Client: The serine of an Asp-Ser-Leu motif marks the site on my target, a carrier domain-containing protein from Mesorhizobium sp.

The target is: MGGMKLIREVYTGVDWPLLDSFGEHRPSRLMQDQVTEAIYAAIEEVNLQLPHEQRLEKSLQTRFFGPDGSGLDSLGLVNLIVLVEQKVEEHAGKSISLVNDEVMSLSDSPFESVAKLSNFITSQLQS

My starting minibinder, 65 residues long, is: PSEFEREVLEVAEEMSEEELEEYMELFRRYSPPHFAIDEWPGQPEYISFLKFLKRLVREIYRRAR

Here is the predicted structure of the unmutated complex.
């Protein structure tokens, strides 16, 4: 006899992933979520300036450049970077600079995808 | 060119003649609007070009506010 009818959705202002129920301390996870949301906000603004067929998906797997040739051009990439820097400062309260010799010389570029960029920025903010 | 590209060029034209010539050379070499980046160039001249573009783009957003 099934008794479960309806579970009311529990509202929270922040949704934490349920994949890891026994996290020790979580300031780095909150920071990474804020960084990812800042990147998505920057993508949303860049998309307003792109033709519909060139708009970026708001996803961790979204690539900014790559061998399939469907990513941003150099001006588009810089526009994204400037907006990401602005949104990260707004969301996380810390200033970062992503256009410098050290970062741009990395062979495994952090600008390849949203996930790589989020990880890189989070590590920079926590160093 | 796109509206955003036009704004970038407008800012570049307000620079000195030497800076404008540098911009036009780098833009012609690295930022044709008709192809995307398929792999990271990583070269010092490209990095310098991106720094230059960043200066122009930041000015556009400064003027918007």

Consultant: Every structure and effect on binding here is a computational call on a modelled interface, not a measurement. The binder's third helix lies against the target's helix from S74 to Q86, flanked by the binder's first helix and a long loop.

Client: For the first trial, tell me whether the binder mutations E5H and V57F raise, lower or preserve binding.

Consultant: They lower predicted binding sharply. In the third helix, V57 rests on the target's V78 and V82, and phenylalanine spreads onto L75 and N79 too. In the first helix, H5, F4 and V8 all lose touch with target L75. The ring may crowd them out, though the two mutations aren't separated.

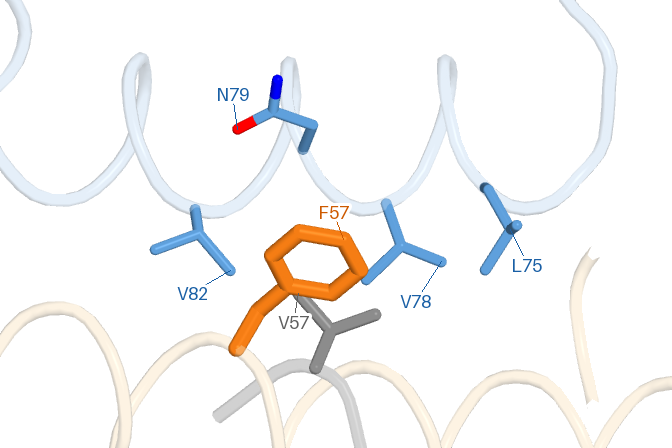
V57F beside target L75, V78, N79 and V82, with the old side chain gray, the new one orange and the target blue. Here and below, any dashes link polar atoms that lie close in one sampled model; the description keeps to bonds found in a majority of the models.

Client: How does binding shift, if at all, with V8D and A36Y?

Consultant: It shifts far downward in the prediction, with no reliable placement of the binder. V8 normally touches target L75, and loop residue A36 touches target G71. A charge against leucine or a bulky ring against the target's loop could each be responsible.

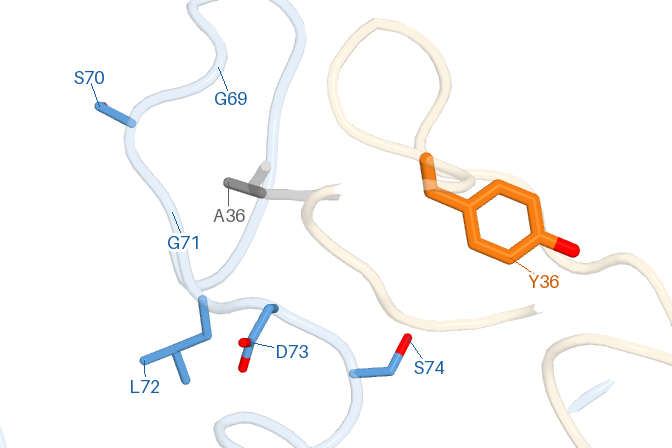
A36Y laid onto the earlier pose, near target G71, L72 and D73.

Client: Does V57W make this a weaker binder?

Consultant: Yes, much weaker, as modelled. Tryptophan keeps the target's V78 and V82, reaches N79 and hydrogen-bonds to the L75 backbone. But the binder's E5 and V8 lose L75, and F4 loses N79. Bulk here seems to displace the first helix.

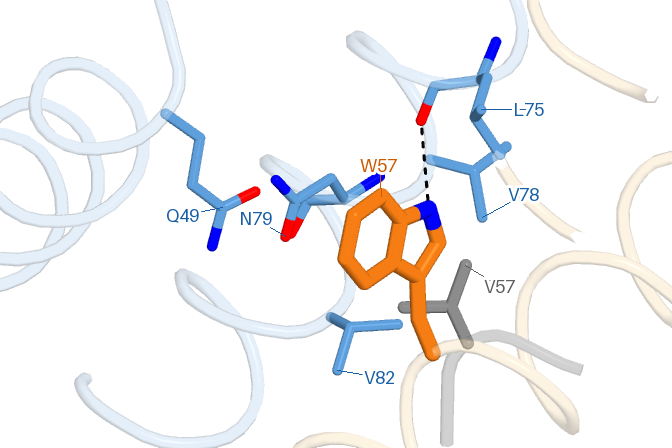
V57W among target L75, V78, N79 and V82.

Client: Does I37P raise, lower or preserve binding?

Consultant: It roughly preserves predicted binding. In the binder's loop, I37 touches the target's F65, D73 and L77 and makes backbone hydrogen bonds with G66 and L72. Proline, lacking an amide hydrogen, just leans on F65 and G66, so those bonds look dispensable.

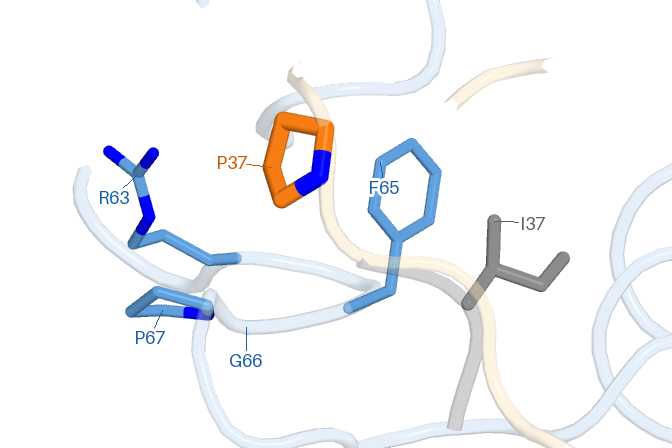
I37P near target F65 and G66, with the old binder laid onto the new pose.

Client: Is there a shift with A36G?

Consultant: No appreciable shift is predicted. Without its methyl group, this loop position leaves target G71, and the binder's I37 loses its bond to G66. Neither contact appears essential.

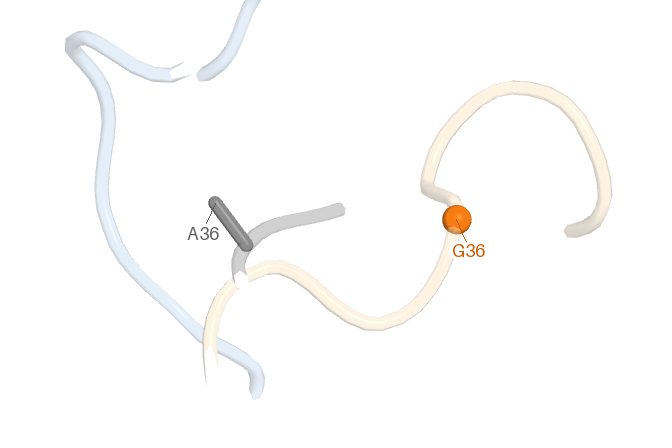
A36G, with the old binder laid onto the new pose and no target residue close enough to draw.

Client: Do K51E and V57L weaken binding?

Consultant: Yes, greatly, by prediction, and the complex has no dependable pose. In the third helix, K51 touches the target's V99 and N100 and forms a salt bridge with D101, which glutamate would probably repel. Leucine also adds bulk at 57, so the blame can't be assigned.

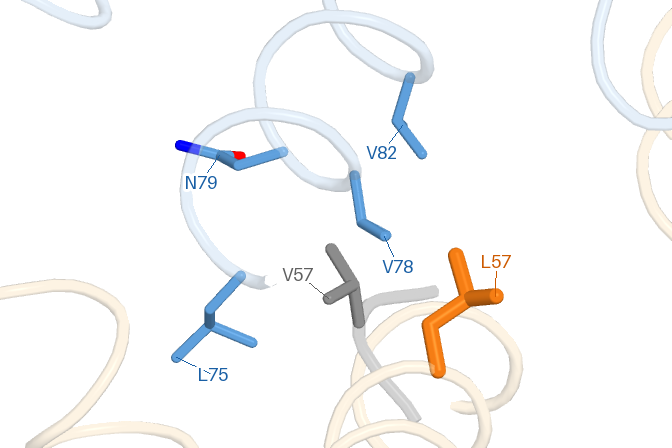
V57L beside target L75, V78, N79 and V82.

Client: Which way do I37M and Y46F move binding?

Consultant: They lower it in the model. Methionine keeps only target F65 from isoleucine's partners. Y46, in the third helix, hydrogen-bonds to target S74, while phenylalanine lacks the hydroxyl and merely grazes it. Since proline at 37 is tolerated, I suspect the missing hydroxyl.

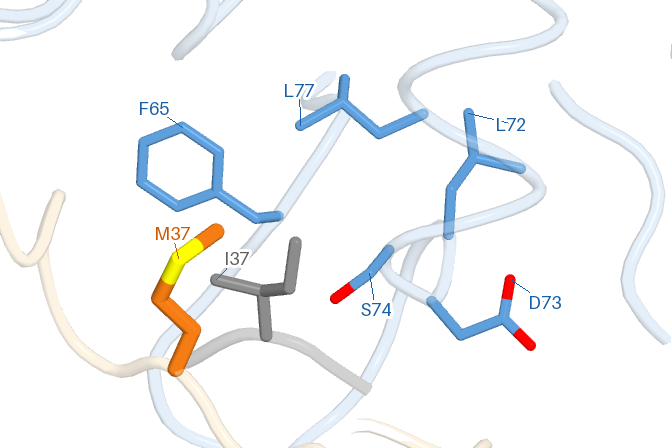
I37M near target F65, L72, D73 and L77.

Client: Could you tell me how binding shifts with I37Y and D38E?

Consultant: It is expected to stay about level. Like proline, tyrosine trades isoleucine's contacts for the target's F65 and G66. Next along the loop, D38 only brushes F65, G66 and P67, and glutamate finds no lasting partner. This stretch seems accommodating in the starting design.

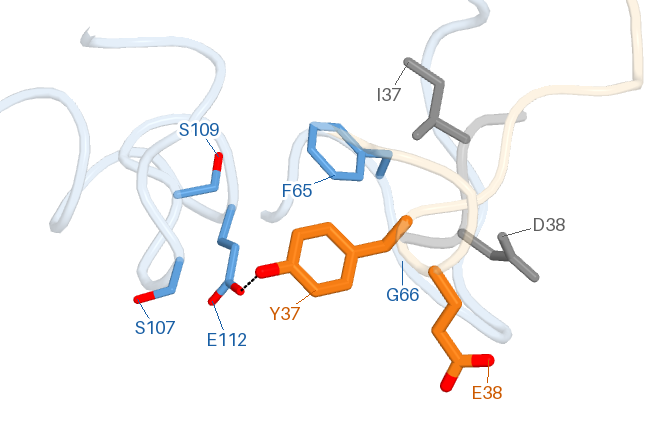
I37Y and D38E near target F65 and G66, with the old binder laid onto the new pose.

Client: Do E39R and Y46F make a weaker binder?

Consultant: Yes, a far weaker one, according to the prediction. Loop residue E39 hardly reaches target F65, and arginine makes no stable contact. F46 again loses the bond to target S74, and the binder's L50 comes off V78. Binder P41 gains the target's S105 and L106, evidently without compensating. Y46F is again suspect, but isn't isolated.

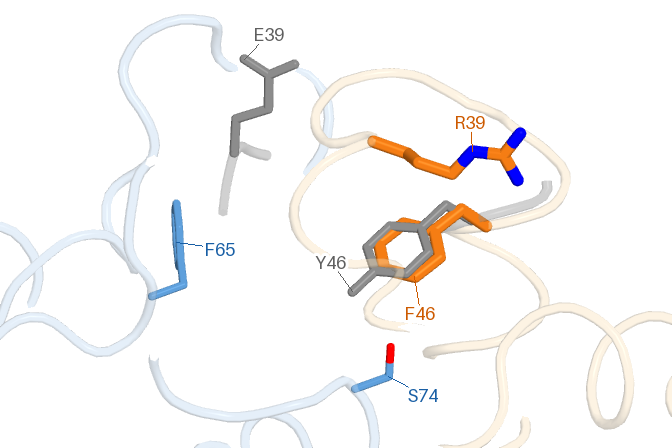
Y46F and E39R with target F65 and S74.

Client: Tell me whether Y46R raises, lowers or preserves binding.

Consultant: It lowers computed binding severely, leaving no trustworthy pose. Arginine can donate hydrogen bonds, but it is charged and flexible. Target S74 seems to suit a hydroxyl held in place by a rigid ring.

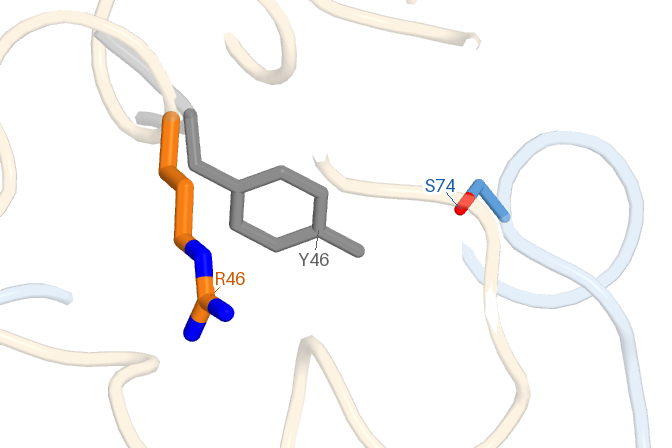
Y46R beside target S74.

Client: How does binding shift with F35K and G42P?

Consultant: It shifts upward in the prediction, and this becomes the running best. Both are in the loop. F35 skims target D73, and lysine skims L72, D73 and S74. Proline settles against target M104, which glycine scarcely reaches. The binder's W40 leaves F65 and L77 for D108, P110 and a hydrogen bond to the L106 backbone. Proline may brace the loop, and lysine may suit the acidic D73, but neither earns the credit alone.

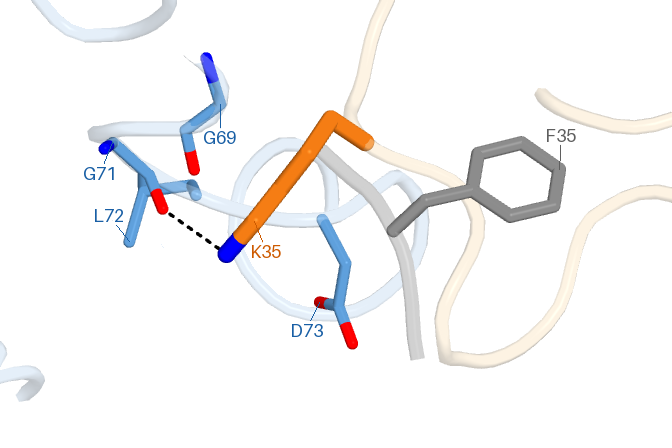
F35K near target G71, L72 and D73, with the old binder laid onto the new pose.

Client: On that running best, do K54L and V57L weaken binding?

Consultant: Yes, a large drop is predicted. In the third helix, leucine at 54 keeps target V99 and adds V78, but forfeits lysine's salt bridge with E85. L57 swaps target V82 for N79, and the binder's E5 and V8 again lose L75. Either mutation could account for it.

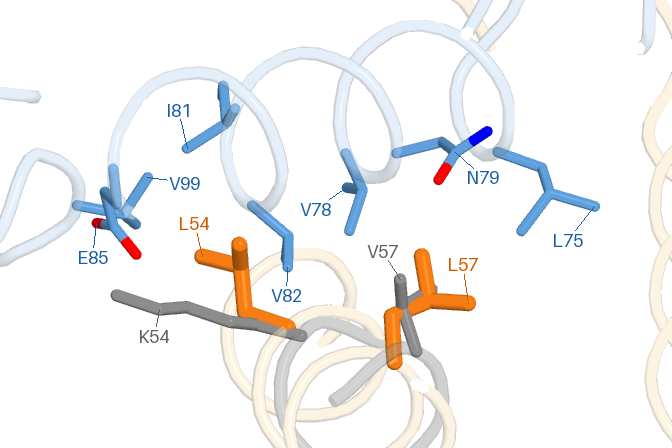
K54L and V57L near target V78, N79, V82, E85 and V99.

Client: Does V57T raise, lower or preserve it?

Consultant: It lowers modelled binding steeply. Threonine has nearly valine's shape, yet keeps only target V82 and loses V78. A hydroxyl probably sits poorly on that greasy surface, so polarity seems to matter here as well as size.

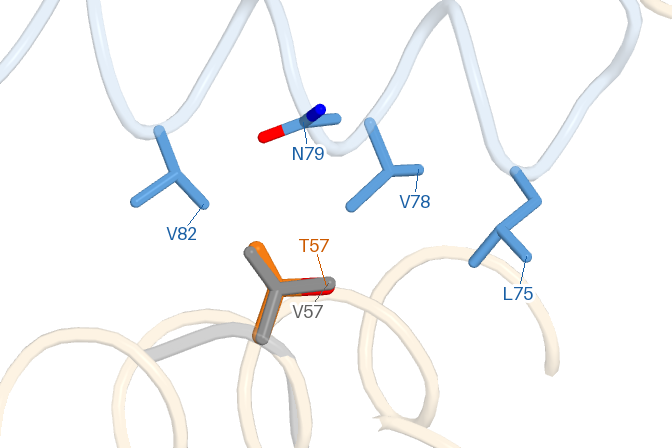
V57T beside target V78 and V82.

Client: What shift comes with Y46F and Y61H?

Consultant: A large downward one, in the prediction. F46 gives up the bond to target S74. Late in the third helix, Y61 hydrogen-bonds to the target's Q49 and N79 and lies against V82 and L83, whereas the shorter histidine retains just N79 and L83. Both anchors may suffer, despite new bonds from binder S31 to S74.

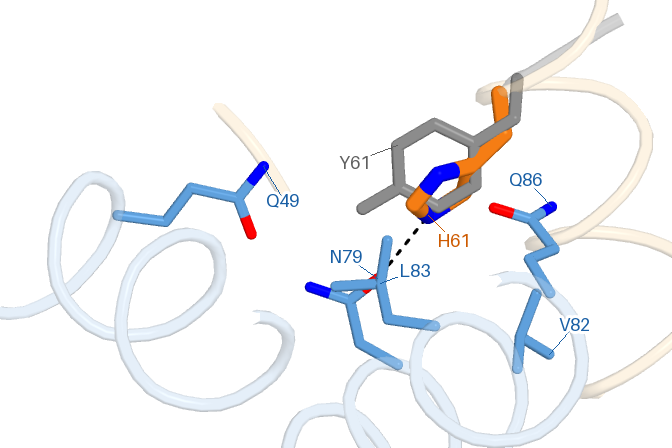
Y61H among target Q49, N79, V82 and L83.

Client: Does K54R make it a weaker binder?

Consultant: No, predicted binding is essentially unchanged, and lysine stays. Arginine keeps both the salt bridge with target E85 and the contact with V99, suggesting that either long, positive side chain serves.

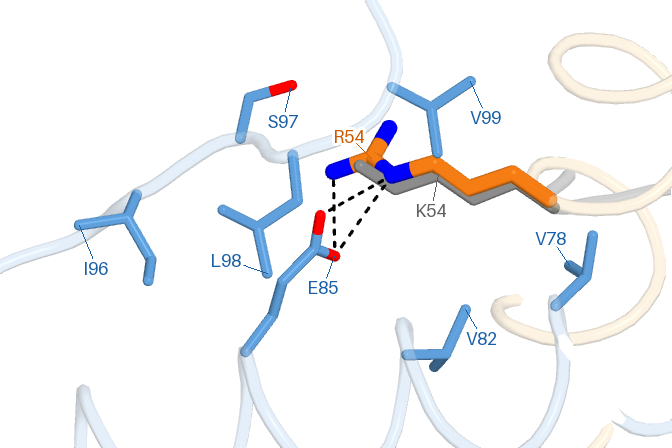
K54R near target E85 and V99.

Client: Tell me whether I37G raises, lowers or preserves binding.

Consultant: It raises predicted binding and joins F35K and G42P in the running best. Isoleucine here touches the target's F65 and L77, while glycine only grazes F65. The binder's W40 returns to F65, leaving D108 and P110, and L50 gains M104. Removing the side chain may let this version of the loop seat its tryptophan better.

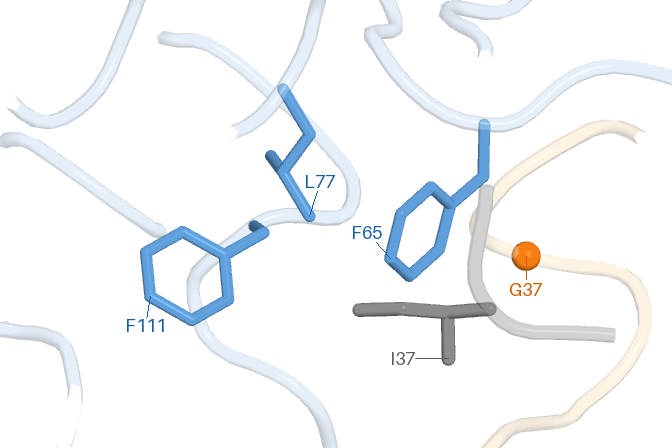
I37G near target F65, L77 and F111.

Client: How does binding shift with G37Y?

Consultant: Far downward, as computed. Tyrosine takes target F65 and W40 loses it, while the binder's A36 loses L77 and its backbone bond to L72. Tyrosine was tolerated earlier, but alongside D38E, in the original loop and compared with isoleucine. In the remodelled loop it seems to compete with W40.

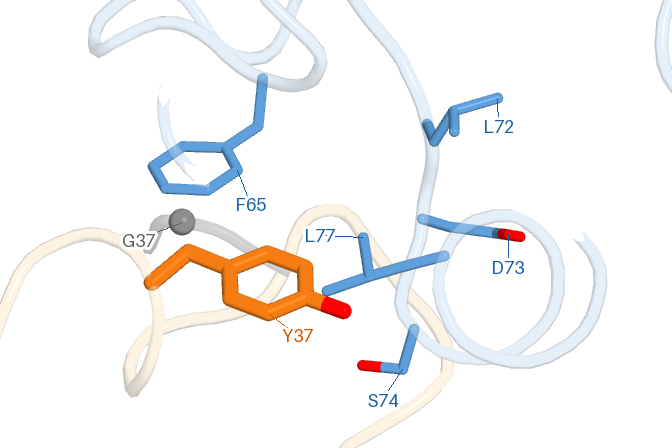
G37Y near target F65, L72 and L77.

Client: Do I47T and L50F weaken binding?

Consultant: Yes, the prediction is much weaker. Both sit in the third helix. I47 rests against target M104, which threonine hardly reaches. F50 keeps leucine's V78 and M104 and adds L77, but the binder shifts, and its K35 and A36 lose their hydrogen bonds to the target's G71 and L72. Crowding by the ring or lost hydrophobic cover could explain it.

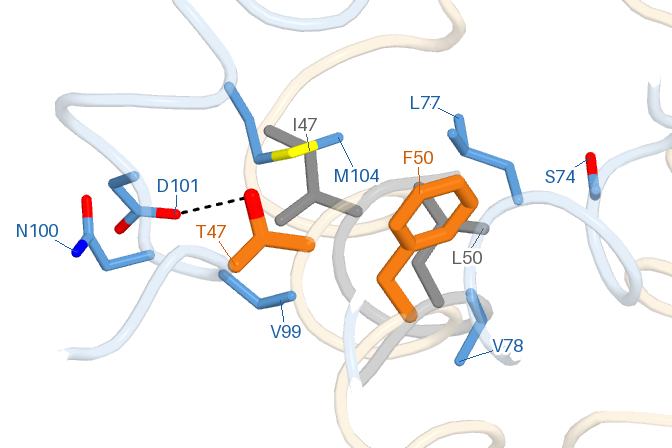
L50F and I47T near target L77, V78, D101 and M104.

Client: Which design is best overall?

Consultant: The one carrying F35K, I37G and G42P. Its modelled interface is confident, and its predicted binding is far better than the start's.

Its sequence is: PSEFEREVLEVAEEMSEEELEEYMELFRRYSPPHKAGDEWPPQPEYISFLKFLKRLVREIYRRAR

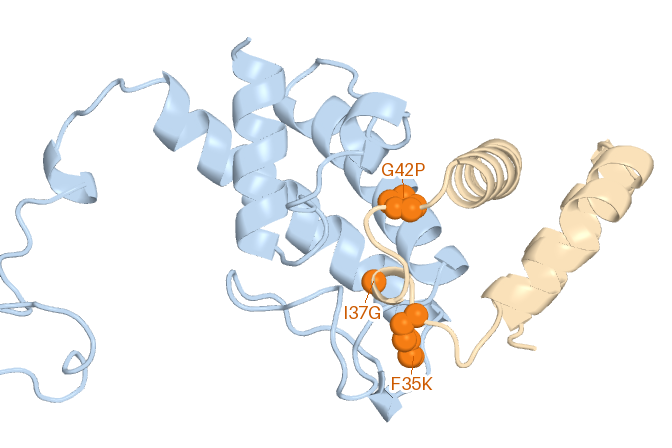
The final complex, with the target pale blue, the binder pale orange and the side chains changed from the start as orange spheres.

Client: What does this target want from a binder?

Consultant: The predictions favor a closely fitted third helix, with a small, nonpolar valine at 57 against the target's V78 and V82, and tyrosines at 46 and 61 bonding to S74 and N79. They also favor keeping I47 and L50 against M104, and positive side chains at 51 and 54 facing D101 and E85. Much of the evidence beyond 46 and 57 comes from paired mutations.

In the loop, they favor lysine at 35 with proline at 42, and then glycine at 37, leaving W40 among the target's F65, M104, S109 and F111. They argue against bulk or polarity at 57, replacing Y46, and a large ring at 37 in the remodelled loop. Added contacts appear to be a poor trade when they pull the first helix off target L75 or unseat the loop.